Scientist: The target is a predicted nucleic-acid-binding protein with a PIN domain, from Devosia.

Target sequence: MLGVDTNILVRFLADDDPVQTPLAIRLVGQEANHPYYVGLVVMAETYTVLTRVKKFPADRVISALRMVLRSDVFVVEDADIVREGLEDCERLGCGLADAIIARSHVARGCRATATFDIRAQRLDAMIAVEDCL

Starting nanobody, numbered sequentially along the chain: QVQLVETGGGLVQAGGSLRLSCAASGNTSGIFTMGWFRQAPGKQRELVAAINVLGTEKYADSVKGRFTISRDNTKGSVYLQMNSLKPEDTAVYYCAALSASRRVGGRTYWGRGTQVTVSS

Structure prediction before any mutation:
């Protein structure tokens, strides 16, 4: 099984590079390699790059990553955590990385995750450092 | 196995508007780009507009500024708003979905088409 890096997924979804996007499309379209593995880090980085660097609207990025989760082309690490994390992004306006951190820590038995990030504290399982002291 | 169903075609006077809709059903899990092609009698099928899952749009030069493509990723639907229609827009309009298969031509799904007729 072959994995894909963040920039492969970004080039494929964003169609943003006249040299690398055609190569990414050809790679993703090779049925002999299906499915491609996509790690948690790659999903989180892809969300950040598309929303913060490429400036796509968050609702469109969420829809695109949901299609990655549904696709027979890809298999996503801890897909349920990513799917629930995308629901958090939609509902709360948080980043996918923060949602994955919070949910993966709870899945490992953490009661919550301490953070300084005020936007991340929109997540139920993210708490202010002050509240842990 | 993807099925595409076009609706919204018909007869319209020059300068008028039509809105085409395309619904996708079946196994749509590998389809990241959808679009519209058209074919007039005696002509080759040509791209009209395409849209990817992030909303990036592409248009044929002959329709820029008059046609707008849009997509609902939740429904798997694609739409074509056609304004300022001209007699040369008369054609059968086909919805298309591009699979992420390496055999793009063999994995392009086509609808049955809907007739658009623009009278002068």
């Amino acid at each position: 099984m072959l994995g894909v890096d963040t920039n492969i997924l970004v080039r494929f979804l964003a169609d943003d590079d006249p040299v690398q996007t055609p190569l990414a499309i050809r790679l993703v379209g090779q049925e002999a390699n299906h499915p491609y593995y996509v790690g948690l880090v790659v999903m989180a980085e892809t969300y950040t790059v598309l929303t913060r660097v490429k400036k796509f609207p968050a609702d469109r990025v969420i829809s695109a990553l949901r299609m990655v989760l549904r696709s027979d082309v890809f298999v996503v690490e801890d897909a349920d955590i990513v799917r629930e994390g995308l629901e958090d992004c939609e509902r709360l306006g948080c980043g996918l990385a923060d949602a994955i951190i919070a949910r993966s820590h709870v899945a490992r038995g953490c009661r919550a995750t301490a953070t300084f990030d005020i936007r991340a504290q929109r997540l139920d399982a993210m708490i202010a450092v002050e509240d842990c002291l | 196995q993807v099925q595409l169903v076009e609706t919204g075609g018909g007869l319209v006077q020059a300068g008028g508007s039509l809105r085409l809709s395309c619904a996708a059903s079946g196994n749509t899990s590998g389809i990241f780009t959808m679009g519209w092609f058209r074919q007039a009698p005696g002509k080759q099928r040509e791209l009209v507009a395409a849209i990817n899952v992030l909303g990036t749009e592409k248009y044929a030069d002959s329709v820029k500024g008059r046609f707008t493509i849009s997509r609902d990723n939740t429904k798997g639907s694609v739409y074509l708003q056609m304004n300022s229609l001209k007699p040369e827009d008369t054609a059968v309009y086909y919805c298309a979905a591009l699979s992420a298969s390496r055999r793009v031509g063999g994995r392009t799904y086509w609808g049955r088409g809907t007739q658009v007729t623009v009278s002068s």

Colleague: All structures and binding effects here are computed predictions, not laboratory measurements.

Scientist: Binder S101, in CDR3, rests against target E31. Is the S101T variant predicted to be a poorer binder than the starting sequence?

Colleague: No, an equivalent one, so the start remains the parent sequence. Threonine only grazes target E31, H34, D72 and V73, so its extra methyl probably adds little.

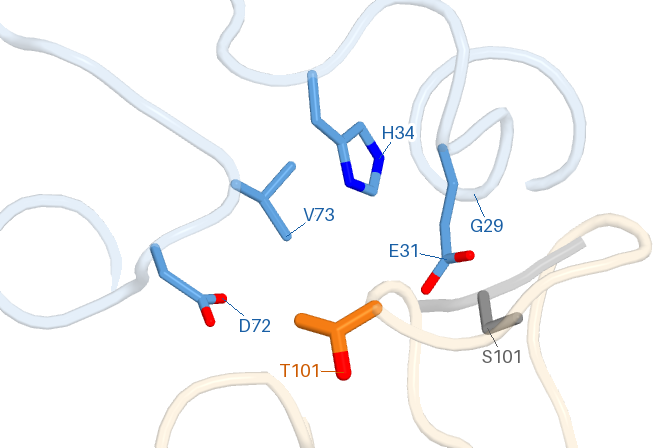
S101T near target E31, H34, D72 and V73, with the old side chain gray, the new one orange and target residues blue. The close-ups each come from a single predicted structure, whose polar contacts are dashed; some don't hold up in repeat predictions, and the text doesn't count them.

Scientist: Binder F32, in CDR1, nestles among target F12, L13, M67, V68, S71 and F74. With F32L, is predicted binding tightened or loosened?

Colleague: Loosened, by the look of it. No reliable pose emerges, but leucine may be too small to fill this largely hydrophobic pocket as the ring does.

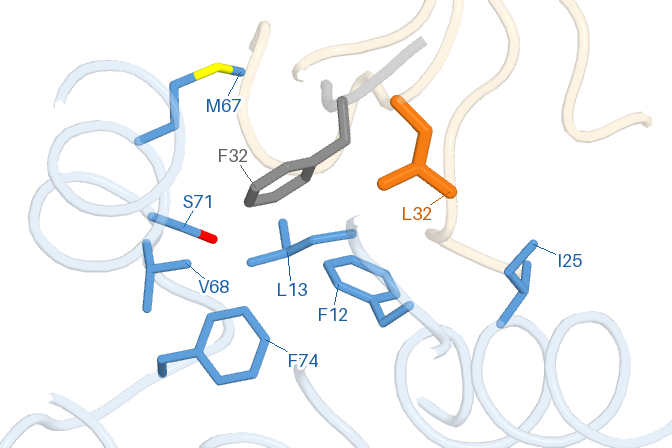
F32L among target F12, L13, M67, V68 and F74.

Scientist: Binder S29, in CDR1, lies against target R70. Does predicted binding rise after S29E?

Colleague: No, it stays flat. Glutamate only brushes R70, and binder F32 loses contact with target S71. The opposite charges form no salt bridge, which may explain the lack of gain.

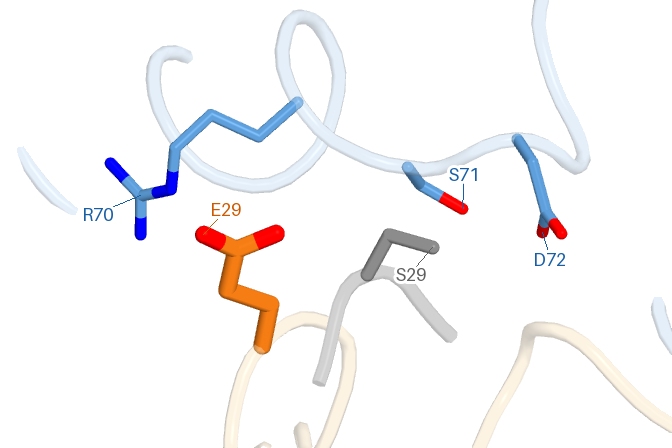
S29E beside target R70, S71 and D72.

Scientist: F32V/L54V edits both that pocket phenylalanine and CDR2's L54, which contacts target L13, A14, L50, F56, V61 and A64. Is this a poorer binder?

Colleague: Yes, far poorer in the prediction, with no dependable pose. The short valines probably underfill two hydrophobic sites, though their effects can't be separated.

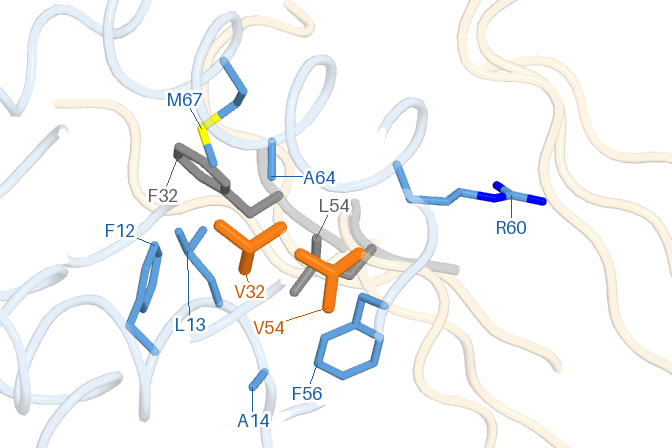
F32V/L54V with target F12, L13, F56, A64 and M67.

Scientist: In CDR3, A100 makes a backbone-to-backbone hydrogen bond with target G29, and S101 meets target E31. Does A100S/S101G tighten or loosen modelled binding?

Colleague: It appears to tighten it, and this becomes the parent sequence. Binder S100 sits against target V28, while G101 skims target F12. Glycine's flexibility may let the loop resettle, but this variant alone credits neither edit.

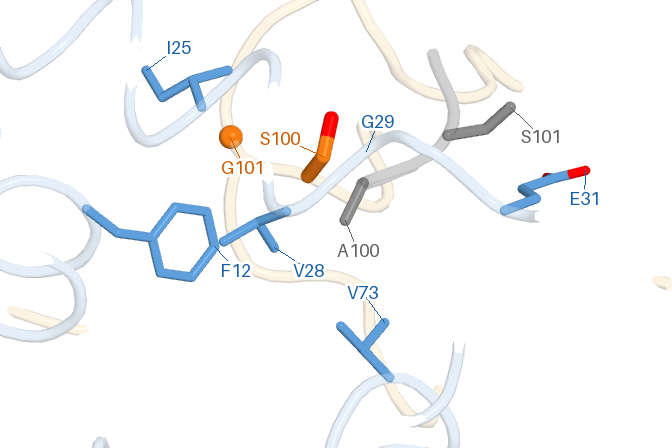
A100S/S101G near target F12, V28, G29 and E31.

Scientist: Back at binder S29, against target R70, tell me whether predicted binding rises after S29D.

Colleague: Yes, it rises, and the edit is kept. Aspartate retains the contact and adds a salt bridge to R70. Its shorter reach may place the charge better than glutamate's, although the parent sequence also differs. Elsewhere, binder T56 gains a hydrogen bond to the backbone of target A14, binder K58 settles against target D15, and binder R107 forms a salt bridge with target D72. Binder N73 loses its hydrogen bond to target S63.

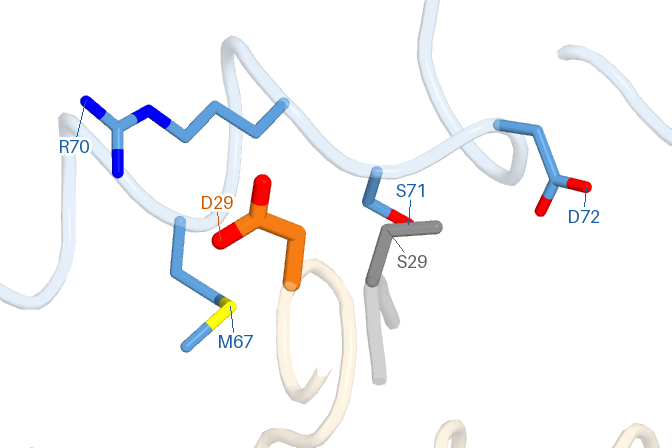
S29D with target M67, R70, S71 and D72.

Scientist: T56S changes the CDR2 threonine bonded to target A14. Is it a poorer binder than the parent sequence?

Colleague: Yes, it is predicted to be poorer. Serine only grazes target A14 and D15, and binder K58 stops packing against D15. Serine still has a hydroxyl, so the missing methyl probably matters.

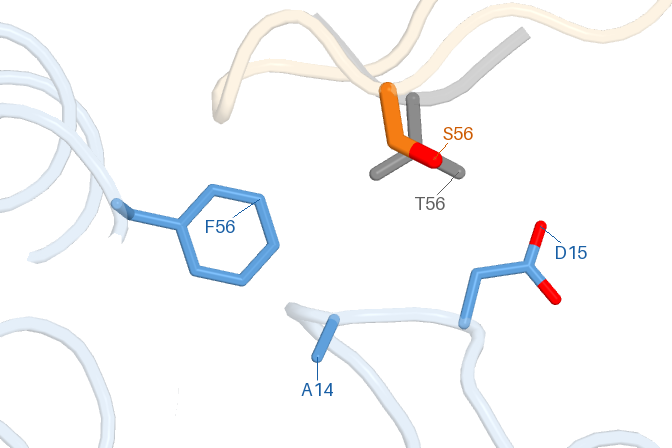
T56S beside target A14, D15 and F56.

Scientist: CDR3's R103 leans on target I25 and R26, despite sharing R26's positive charge. With R103L, is predicted binding tightened or loosened?

Colleague: Loosened, it seems. Leucine finds no lasting contact. Salt bridges from binder R102 to target D15 and binder R107 to target D72 disappear, as does binder K58's packing. Those losses likely outweigh any relief from repulsion.

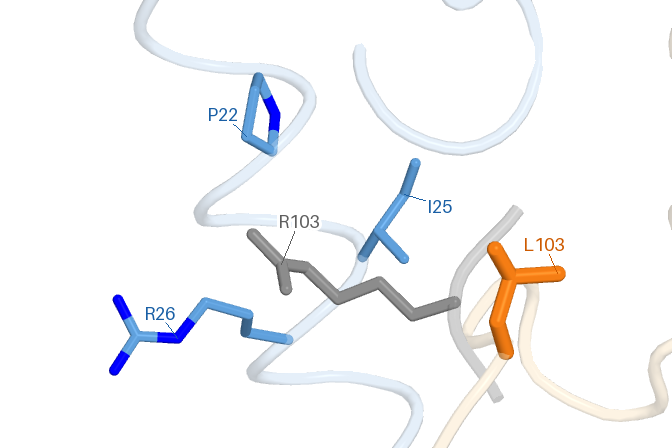
R103L near target P22, I25 and R26.

Scientist: Binder T56 still hydrogen-bonds to target A14. Does computed binding rise after T56V?

Colleague: Yes, it rises, and V56 joins the parent sequence. It presses against target A14 and F56, while binder R102 gains packing against target D15. Valine swaps threonine's hydroxyl for a methyl. Together with the serine result, that suggests nonpolar contact is worth more here than the hydrogen bond.

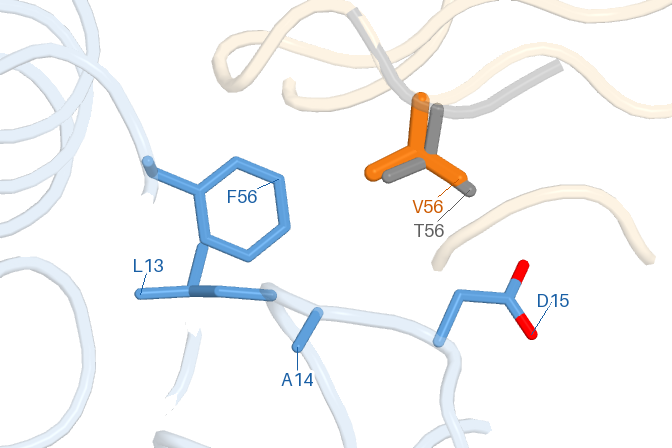
T56V with target L13, A14, D15 and F56.

Scientist: Binder V104, in CDR3, has no consistent target contact. Is V104L expected to bind more poorly?

Colleague: Yes, more poorly. Leucine has no stable contact either. Binder R102 now meets target H34, and R102 and R103 gain backbone hydrogen bonds to target D72. Target D15, however, loses its backbone hydrogen bond with binder K58 and its packing with both K58 and R102. The cost may come indirectly from a loop shift.

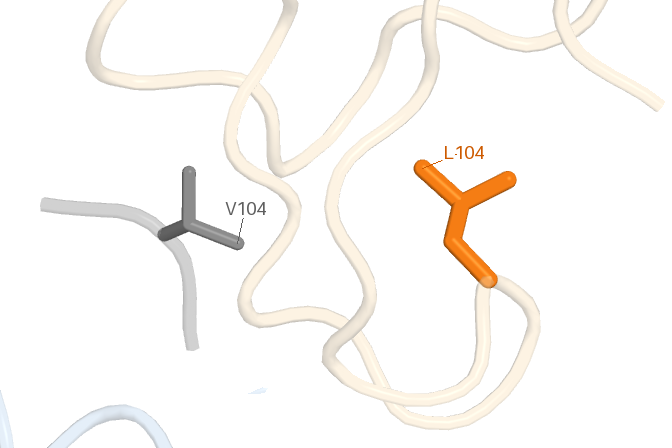
V104L, with the old binder overlaid on the new pose and no target residue near enough to draw.

Scientist: Binder S100 now lightly touches target F12, I25, V28 and G29. Does S100W tighten or loosen predicted binding?

Colleague: It loosens it greatly. Tryptophan lies against target F12, I25 and V28, and binder R102 reaches target D72. But binder F32 loses target F74, and binder K58 loses its hydrogen bond and packing with target D15. The bulky ring probably displaces more valuable contacts.

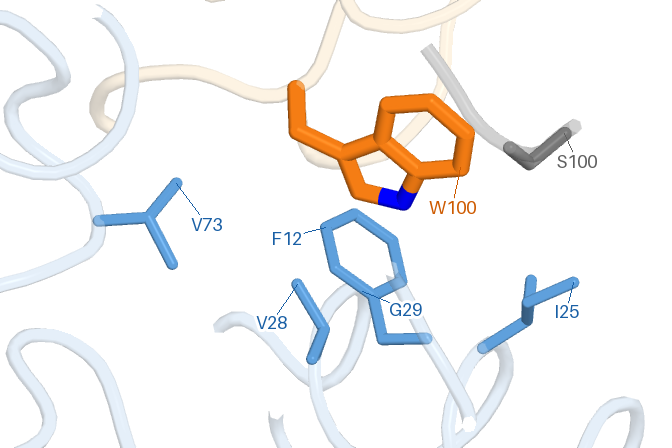
S100W near target F12, I25 and V28, with the old binder overlaid on the new pose.

Scientist: In the current parent sequence, R103 only skims target P22 and I25. Does predicted binding rise after R103L here?

Colleague: No, it falls. Leucine again has no steady partner, and target D15 loses the same contacts as with V104L. Arginine may help position the loop, though its own light contacts don't explain the drop.

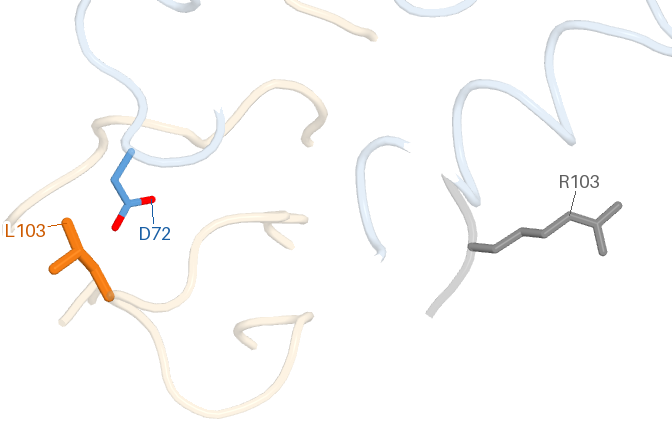
R103L with target D72, the old binder overlaid on the new pose.

Scientist: Binder L54 now sits among target L13, L50, F56, R60, V61 and A64. Is L54T a poorer binder?

Colleague: Yes, far poorer as modelled. Threonine hydrogen-bonds to the backbone of target L13 but packs against only L13 and F56, and those same target D15 contacts go. One polar bond apparently can't replace leucine's hydrophobic reach.

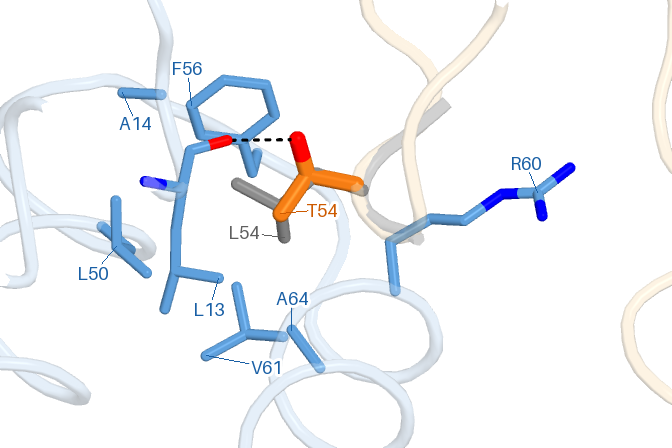
L54T among target L13, L50, F56, V61 and A64.

Scientist: CDR3's S99 brushes target F12 and V28. With S99E, is predicted binding tightened or loosened?

Colleague: Seemingly neither, so serine stays. Glutamate contacts target V73 but approaches the target's negatively charged E31 and D72. Packing and repulsion may cancel.

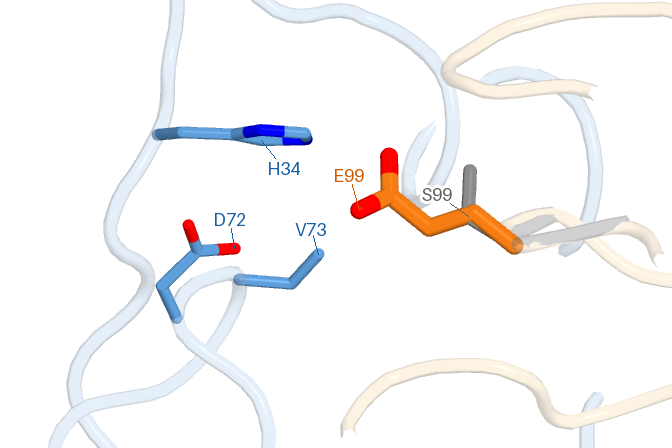
S99E near target H34, D72 and V73.

Scientist: CDR1's G30 makes slight contact with target M67 and S71. Does modelled binding rise after G30L?

Colleague: No, it falls sharply. Leucine rests on target S71, while binder F32 loses target S71 and F74. The added bulk likely keeps that ring from seating fully.

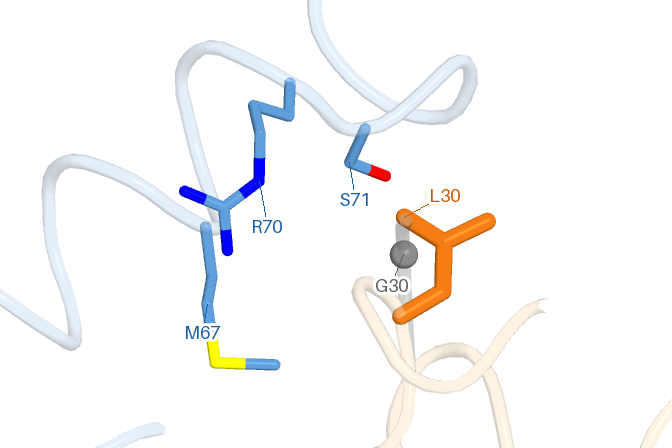
G30L beside target M67, R70 and S71.

Scientist: S100A restores the binder's original alanine where serine grazes target F12, I25, V28 and G29. Is it a poorer binder?

Colleague: Yes, poorer in the prediction. Alanine just reaches target V28 and V73, and target D15 again loses contacts with binder K58 and R102. Since binder G101 remains, serine itself appears useful in this parent sequence, perhaps by shaping the loop.

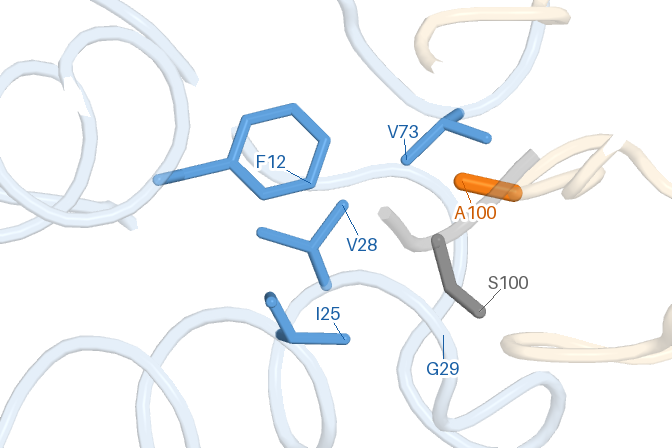
S100A near target F12, I25, V28, G29 and V73.

Scientist: Binder L54 occupies the site lined by target L13, L50, F56 and V61. Does L54Y tighten or loosen predicted binding?

Colleague: It loosens it greatly, by the look of it. There is no trustworthy pose to inspect, but tyrosine may be too large, or too polar at its tip, for this site.

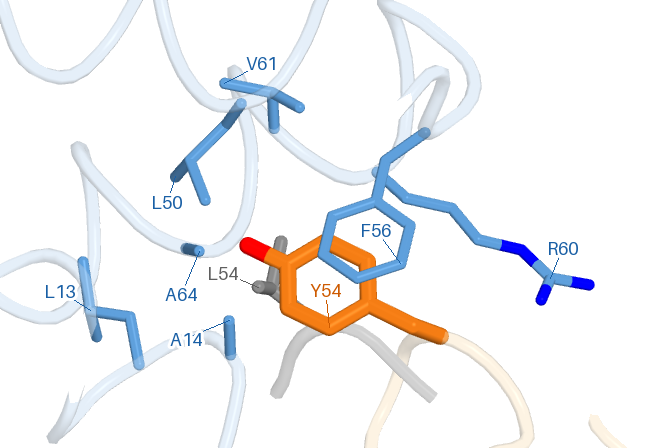
L54Y among target L13, L50, F56, V61 and A64.

Scientist: Which design is best overall?

Colleague: S29D/T56V/A100S/S101G, predicted to bind far better than the start, with a confidently modelled interface.

Its sequence: QVQLVETGGGLVQAGGSLRLSCAASGNTDGIFTMGWFRQAPGKQRELVAAINVLGVEKYADSVKGRFTISRDNTKGSVYLQMNSLKPEDTAVYYCAALSSGRRVGGRTYWGRGTQVTVSS

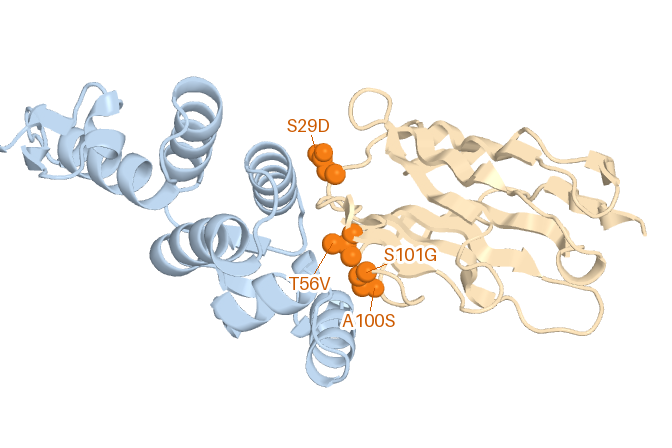
The whole final complex, with the target pale blue, the binder pale orange and side chains changed from the start as orange spheres.

Scientist: What does this target want from a binder?

Colleague: The predictions favor two well-fitted hydrophobic anchors: binder F32 in the pocket around target F12, M67 and F74, and binder L54 against target L13, L50 and V61. Small nonpolar side chains, binder V53 and V56, extend that surface, and binder N52 hydrogen-bonds to the backbone of target L13.

Around this core, they favor complementary charges: a short aspartate at binder 29 for target R70, binder K58 and R102 for target D15, and binder R107 for target D72. In CDR3, they favor the small S100 and G101 pair, with R103 and V104 retained despite little direct contact.

They disfavor shrinking either anchor, tyrosine at binder 54, serine at 56, and bulk at 30 or 100, where new contacts come at the expense of established ones.